User: Which surface does this minibinder cover on its target, a DUF4352 domain-containing protein from Lysinibacillus capsici?
Target sequence: MESFEFNKTIVKERVSTKANEGNKFLILNFNVINNGTEADELMKQRDGASLKAVYNDKYDYEVSVTLMDGDLHHENVRPLSTVKGFVAIEMPDKVVEASENISIFMEKEEDKVQINIR
Starting binder: SEADRRAPVEIDGVIFMLKPAQLQDLFTAVYFKRKEAEEAGDEKAYKYFNDLKYSVVDAHELIKRM

The two are predicted to dock like this:
Amino acid sequence: MESFEFNKTIVKERVSTKANEGNKFLILNFNVINNGTEADELMKQRDGASLKAVYNDKYDYEVSVTLMDGDLHHENVRPLSTVKGFVAIEMPDKVVEASENISIFMEKEEDKVQINIR
Amino acid sequence: SEADRRAPVEIDGVIFMLKPAQLQDLFTAVYFKRKEAEEAGDEKAYKYFNDLKYSVVDAHELIKRM
């Protein structure tokens, strides 16, 4: 994960999407690297592959798939290639403004990764 | 529920009434086709799939306003 930010709105070129009233997006920026021998949808949300945010070790917030260029849900990364993009997770303003921890959990097959962002 | 709402996408003169989950899948497919067209230097195909991508976005936005 390269960086993250919170924002009410995501804008790419001439398309924008706004989080629902009372919410913001947690935007996670990644460089996704495929070191395998086949093209792979490495960041697609599906059964057996997930990404979520956990607030205060209790409250799960799942990926909000956007219909935007750069949303990694739509990427198919060729072998030995890298793609830059984002994943968005919608969460209440109260969670964004709070001081308690937020951790990102990524699972694919048997691989598990935790990233502590706050 | 919003998940059961449908909005129109026109493809080669045929109108499809699609749910949000179908619009997401269609966006992914069209995004990939546009990427292939770009890599091939096929400007005509690129424009076609880029226009189709935005019509999918418009349909998805229409569902939100229902």
């Amino acid at each position: 994960m390269e960086s993250f930010e919170f924002n009410k709105t995501i804008v790419k070129e001439r398309v924008s999407t706004k989080a629902n009233e009372g919410n913001k997006f947690l935007i996670l920026n990644f460089n996704v690297i495929n070191n395998g021998t086949e093209a792979d949808e490495l960041m697609k949300q599906r059964d057996g592959a997930s990404l979520k945010a956990v607030y205060n070790d209790k409250y799960d917030y799942e990926v909000s798939v956007t219909l935007m260029d750069g949303d990694l849900h739509h990427e198919n990364v060729r072998p030995l290639s890298t793609v830059k993009g984002f994943v968005a997770i919608e969460m209440p303003d109260k969670v964004v403004e709070a001081s308690e921890n937020i951790s990102i959990f990524m699972e694919k097959e048997e691989d598990k990764v935790q990233i502590n962002i706050r | 529920s919003e998940a059961d709402r449908r909005a129109p996408v026109e493809i080669d003169g045929v109108i499809f009434m699609l749910k949000p989950a179908q619009l997401q899948d269609l966006f992914t497919a069209v995004y990939f086709k546009r990427k292939e067209a770009e890599e091939a230097g096929d400007e005509k195909a690129y424009k076609y799939f880029n226009d189709l991508k935005y019509s999918v976005v418009d349909a998805h936005e229409l569902i939100k306003r229902m």

Model: It covers mostly loops, with a short helical turn and part of a strand. The target offers hydrophobic V15, V65, L67 and M68, then H74 and a polar stretch including D69, E75, N76 and R78. Two binder helices lie against this surface. All structures and effects described here come from computation, with no experimental measurement.

User: How does F27Y/H60I, one mutation in each binder helix, compare with the start?

Model: The modelled interface deteriorates severely. In the starting design, binder F27 rests against target L67, M68 and H74, and binder H60 also touches L67. The candidate has no reliable placement on the target, so the contacts cannot show which mutation is responsible.

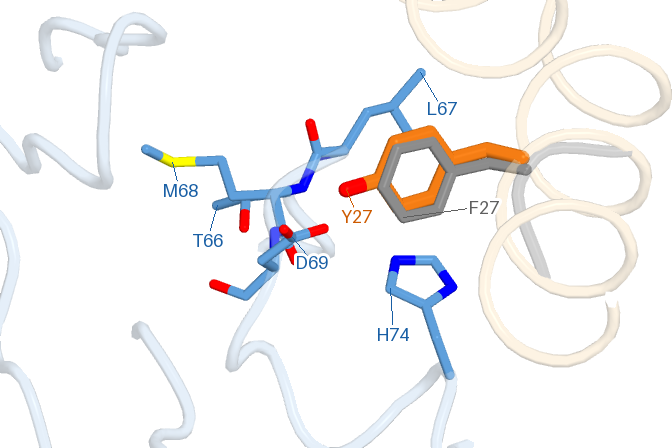
F27Y, overlaid on the earlier design's pose near target L67, M68, D69 and H74, with the old side chain gray, the new one orange and target residues blue. The close-ups each come from a single predicted structure, whose polar contacts are dashed; only those that persist from model to model count as bonds in the text.

User: What about F27Y alone?

Model: It underperforms in silico, though less drastically. The ring keeps its neighbors, and the added hydroxyl allows hydrogen bonds to target D69 and the backbone of M68 and D69. These gains leave the decline unexplained, and the start remains the incumbent.

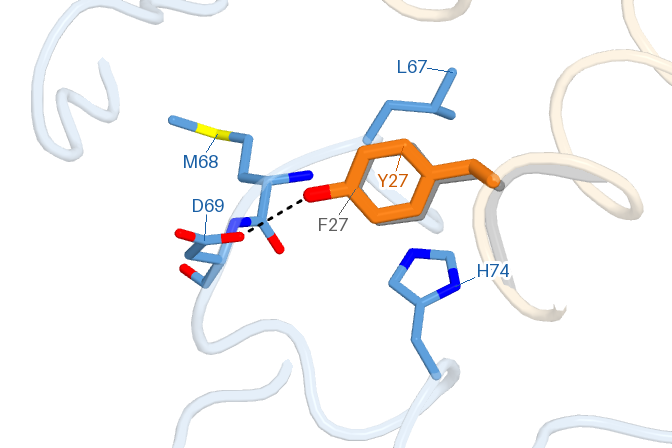
F27Y beside target L67, M68, D69 and H74.

User: And K53R, in the binder's second helix?

Model: Predicted affinity is far lower. Binder K53 forms a salt bridge with target D69, whereas the arginine candidate finds no dependable pose. Since the charge is preserved, lysine's smaller tip may matter.

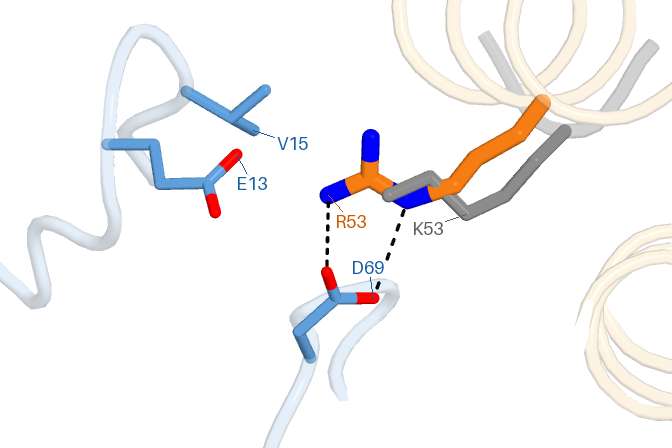
K53R near target E13, V15 and D69.

User: How does K53Y fare?

Model: It is much less likely to bind, by the model. Tyrosine cannot form the salt bridge with target D69, and again no convincing complex emerges. Both replacements are bulkier than lysine, which suggests limited room. K53 stays.

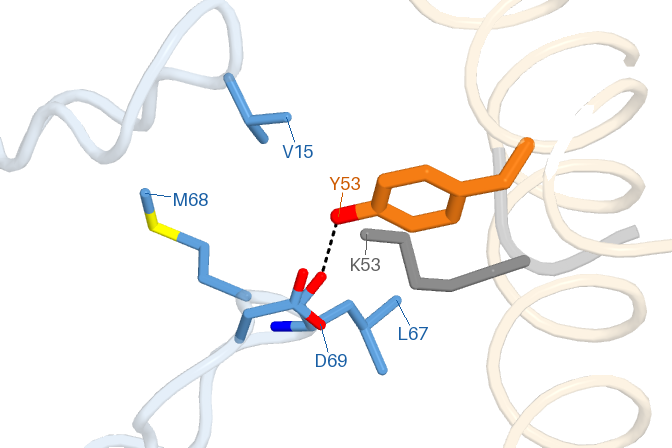
K53Y near target V15, L67, M68 and D69.

User: What happens with F27W/F32Y in the first helix?

Model: The pair is predicted to diminish binding greatly. The original rings meet target L67, M68 and H74 from binder position 27, and target N76 from position 32. With both enlarged, the pose becomes uncertain. Crowding is possible, but neither mutation can be singled out.

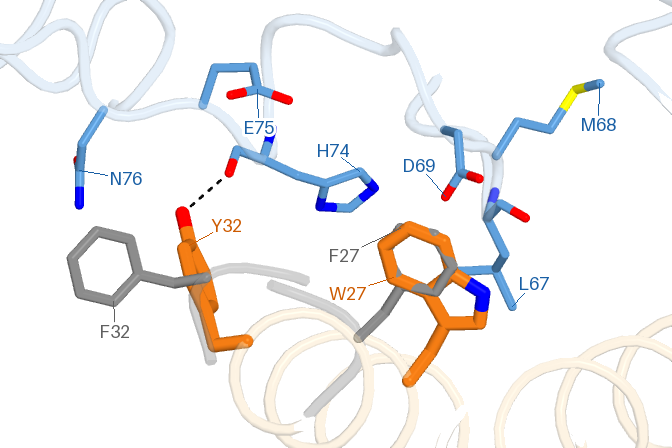
F27W/F32Y with target L67, M68, H74 and N76.

User: And Y31I/Y54D?

Model: This candidate underperforms badly in silico. Binder Y31 lies across target D69, H74 and E75 and hydrogen-bonds to E75, while binder Y54 covers target R14 and V15. Removing both rings and adding an acid near an already acidic surface leaves no trustworthy pose.

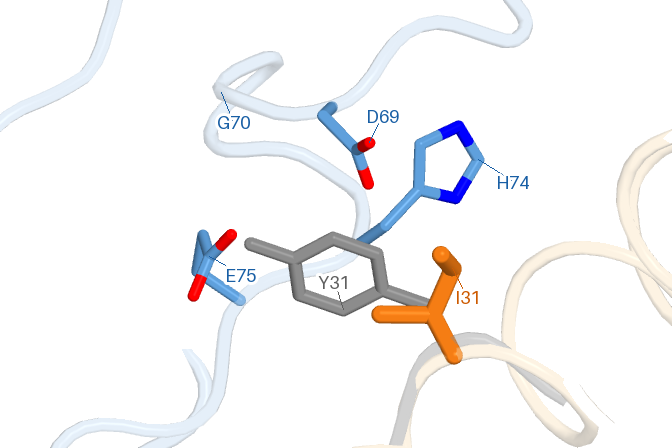
Y31I beside target D69, G70, H74 and E75.

User: What does K35N do?

Model: Predicted affinity is essentially unchanged. The salt bridge to target E75 disappears, and the shorter asparagine makes no lasting contact. Elsewhere, binder Y31 gains a hydrogen bond to the target's G70 backbone, and binder V57 meets target V15. The bridge seems dispensable, but the start remains the incumbent.

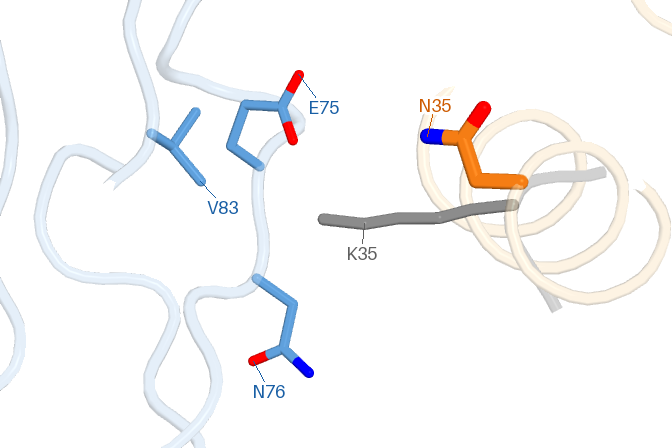
K35N near target E75, N76 and V83.

User: How about F32R?

Model: The modelled interface improves. Phenylalanine only leans on target N76. Arginine keeps that contact, forms a salt bridge with target E41 and hydrogen-bonds to the backbone of target H74 and E75. A long, positive hydrogen-bond donor appears well suited to this polar spot. This candidate becomes the incumbent.

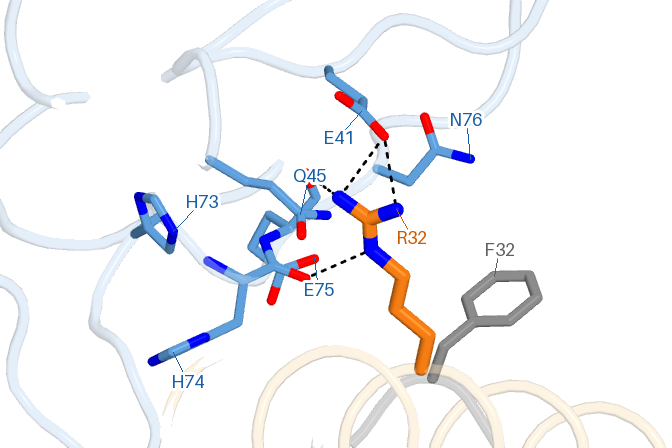
F32R among target E41, H74, E75 and N76.

User: What does H60L do to that design?

Model: It is predicted to diminish binding sharply. Leucine still touches target L67, as histidine does, but binder Q24 loses target V65 and L67, and binder F27 loses target M68. Despite some gains elsewhere, the binder seems to sit less snugly on the hydrophobic patch, so H60 stays.

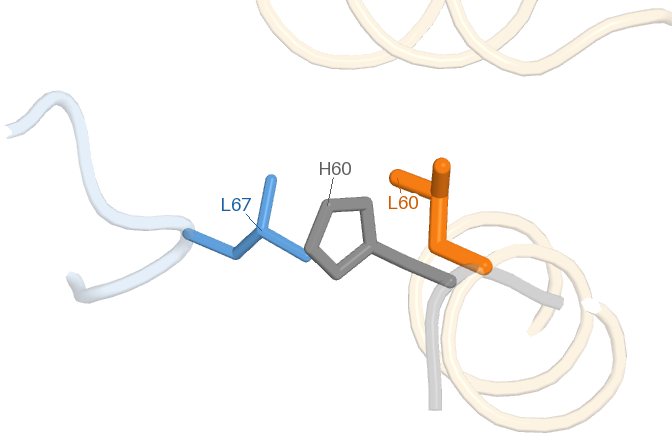
H60L next to target L67.

User: And T28L/R32N, both in the first helix?

Model: Predicted affinity falls far below the incumbent's. Leucine at binder position 28 still touches target H74 but lacks threonine's hydrogen bond to it. Asparagine at 32 only grazes H74, giving up the backbone bonds and the salt bridge to target E41. Either loss could contribute.

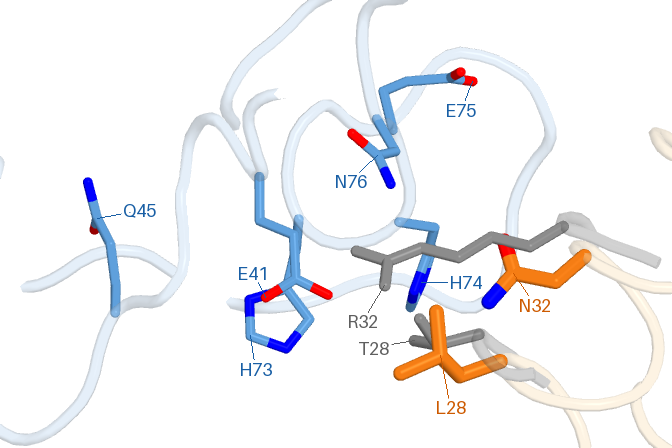
T28L/R32N near target E41, H74, E75 and N76.

User: What comes of F27Y/E39W?

Model: It outperforms the incumbent in silico and replaces it. Binder Y27 keeps the ring contacts and adds hydrogen bonds to the backbone of target M68 and D69. Binder W39 trades a salt bridge with target R78 for packing against N76 and R78, whose flat end groups can suit an aromatic ring. Since F27Y alone underperforms on the starting design, the gain may reflect W39, the presence of R32, or the combination.

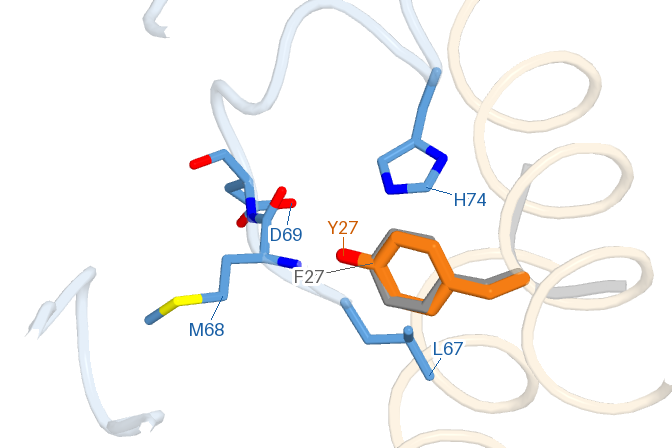
F27Y with target L67, M68, D69 and H74.

User: How does T28L/Y54V compare?

Model: The modelled interface deteriorates greatly. Binder position 28 again loses its hydrogen bond to target H74. Valine at 54 touches target R14 and V15 but cannot supply tyrosine's hydrogen bond to target E13. Binder Y27 also loses target M68, and new polar contacts elsewhere evidently fail to compensate.

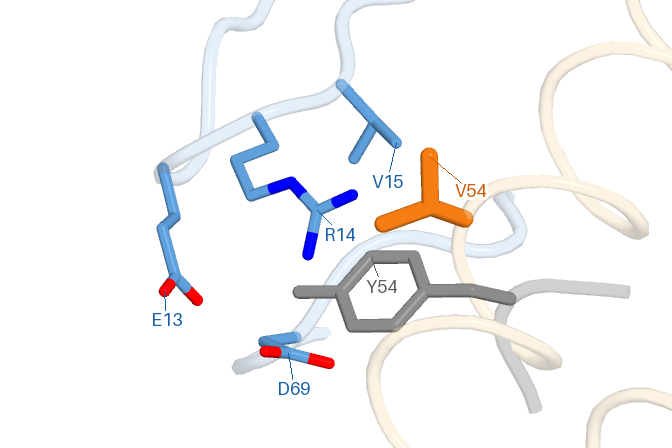
Y54V near target E13, R14, V15 and D69.

User: And Y27V/T28H?

Model: By the model, this candidate is far less likely to bind. Valine retains only target L67, losing the ring's contacts with M68 and H74 and the backbone bonds. Binder H28 bonds to the target's H73 backbone instead of to H74. Binder Y31 also swaps hydrogen-bond partners, suggesting that the center of the interface rearranges.

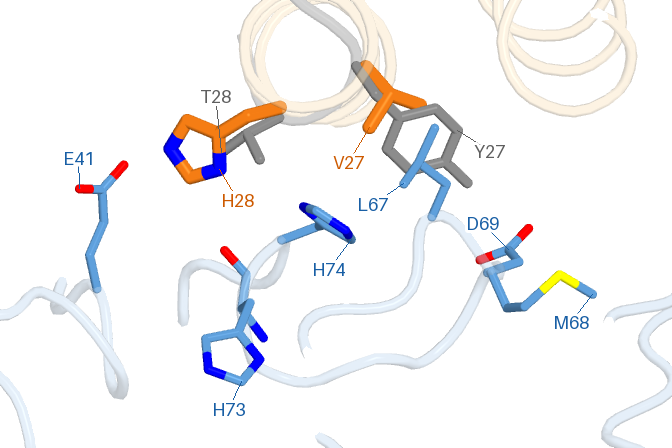
Y27V/T28H beside target L67, M68, H73 and H74.

User: What is the result of R32Q/H60L?

Model: Predicted affinity is much lower. Neutral glutamine merely brushes target N76, without arginine's bridge to E41 or its backbone bonds. Binder L60 keeps target L67, but contacts from binder positions 24 and 27 drop away just as with H60L alone, so glutamine's share is unclear.

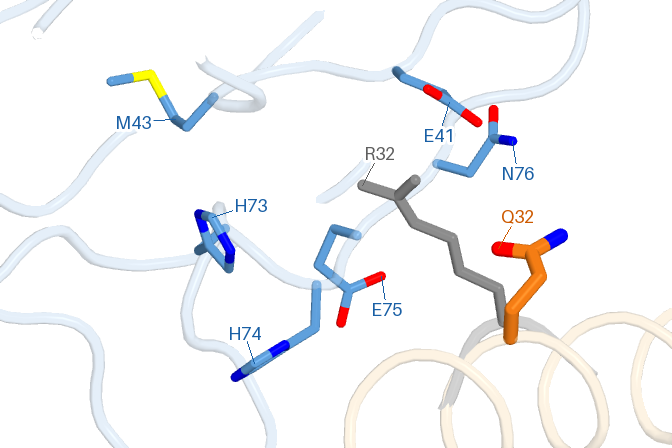
R32Q near target E41, H73, H74 and N76.

User: What about Y27F/Y31I?

Model: It underperforms the incumbent in silico by a wide margin. Binder F27 preserves the packing but loses the backbone bonds. Binder I31 touches only target H74, abandoning D69, G70 and E75. Because earlier incumbents carry F27, position 31 is the likelier cause, although this pair does not isolate it.

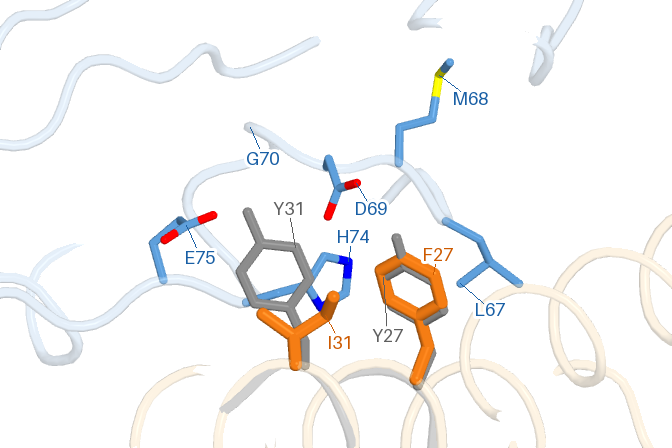
Y27F/Y31I among target L67, M68, D69, G70, H74 and E75.

User: And K35L/V56I, one in each helix?

Model: The pair is predicted to boost binding and becomes the incumbent. Leucine replaces the salt bridge to target E75 with packing against E75 and N76. Binder position 56 has no persistent target contact before or after. Given the neutral K35N result, nonpolar coverage may be worth more than charge at 35, though an indirect effect of I56 remains possible.

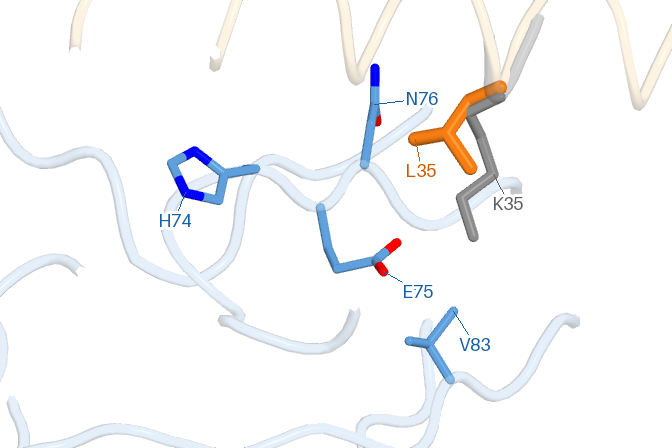
K35L beside target H74, E75 and N76.

User: How does Y31W fare?

Model: The modelled interface deteriorates drastically. Tryptophan still lies against target H74 and E75 and hydrogen-bonds to D69, but tyrosine's bonds to E75 and the G70 backbone vanish. Binder L35 also loses target E75. The site seems to need tyrosine's particular shape and hydroxyl, so Y31 stays.

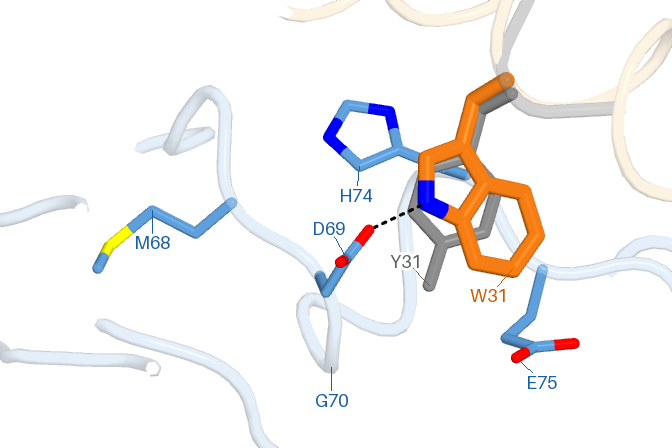
Y31W among target D69, G70, H74 and E75.

User: And Y27V/T28S?

Model: Predicted affinity is far lower. Valine again reaches only target L67. Serine, despite keeping a hydroxyl, makes just glancing contact with target H73 and H74, without threonine's hydrogen bond. Binder Y31 changes partners much as it does with Y27V/T28H, hinting that the shared loss of the ring drives the rearrangement.

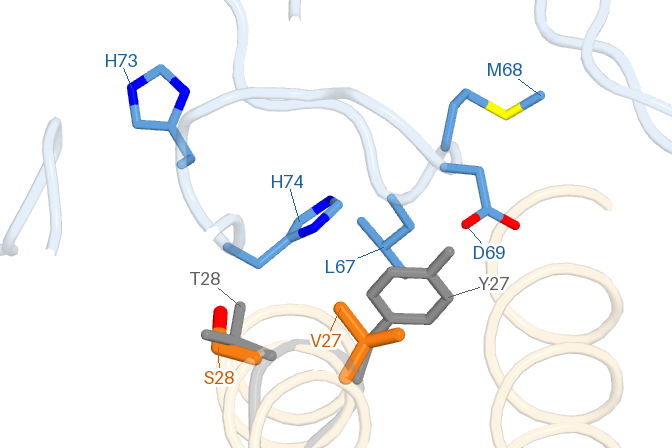
Y27V/T28S near target L67, M68, H73 and H74.

User: Which design is best overall?

Model: The one carrying F27Y/F32R/K35L/E39W/V56I. It far outperforms the start in silico, and its interface is predicted with confidence.
Final binder: SEADRRAPVEIDGVIFMLKPAQLQDLYTAVYRKRLEAEWAGDEKAYKYFNDLKYSIVDAHELIKRM

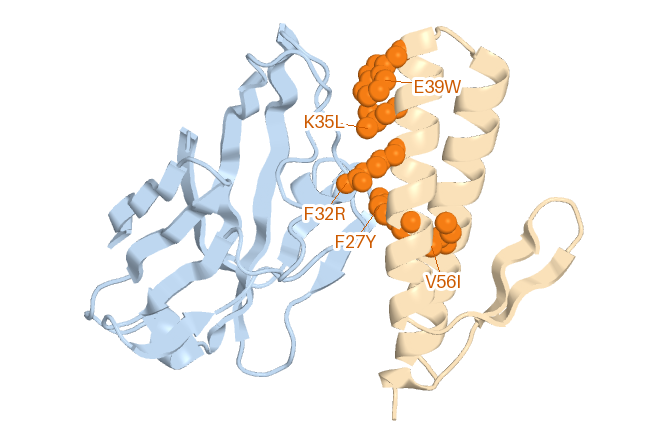
The whole final complex, with the target pale blue, the binder pale orange and side chains that differ from the start as orange spheres.

User: What does this target want from a binder?

Model: The predictions favor an aromatic ring at binder position 27 over target L67, M68 and H74, with tyrosine preferred only alongside other mutations. Beside it they favor T28 hydrogen-bonding to target H74, Y31 bonding to target G70 and E75, and R32 reaching target E41 and the nearby backbone. Binder L35 and W39, each introduced within a pair, cover target E75, N76 and R78, where salt bridges appear expendable.

Target D69 pairs with binder R34 and K53. Binder Q24 and H60 flank target L67, and binder Y54 covers target V15 while bonding to E13.

The predictions argue against bulkier replacements for K53, leucine at 60 and tryptophan at 31. With less certainty, since these mutations come in pairs, they also discourage removing the rings at 27, 31 or 54, replacing T28, or putting a shorter, neutral side chain in place of R32.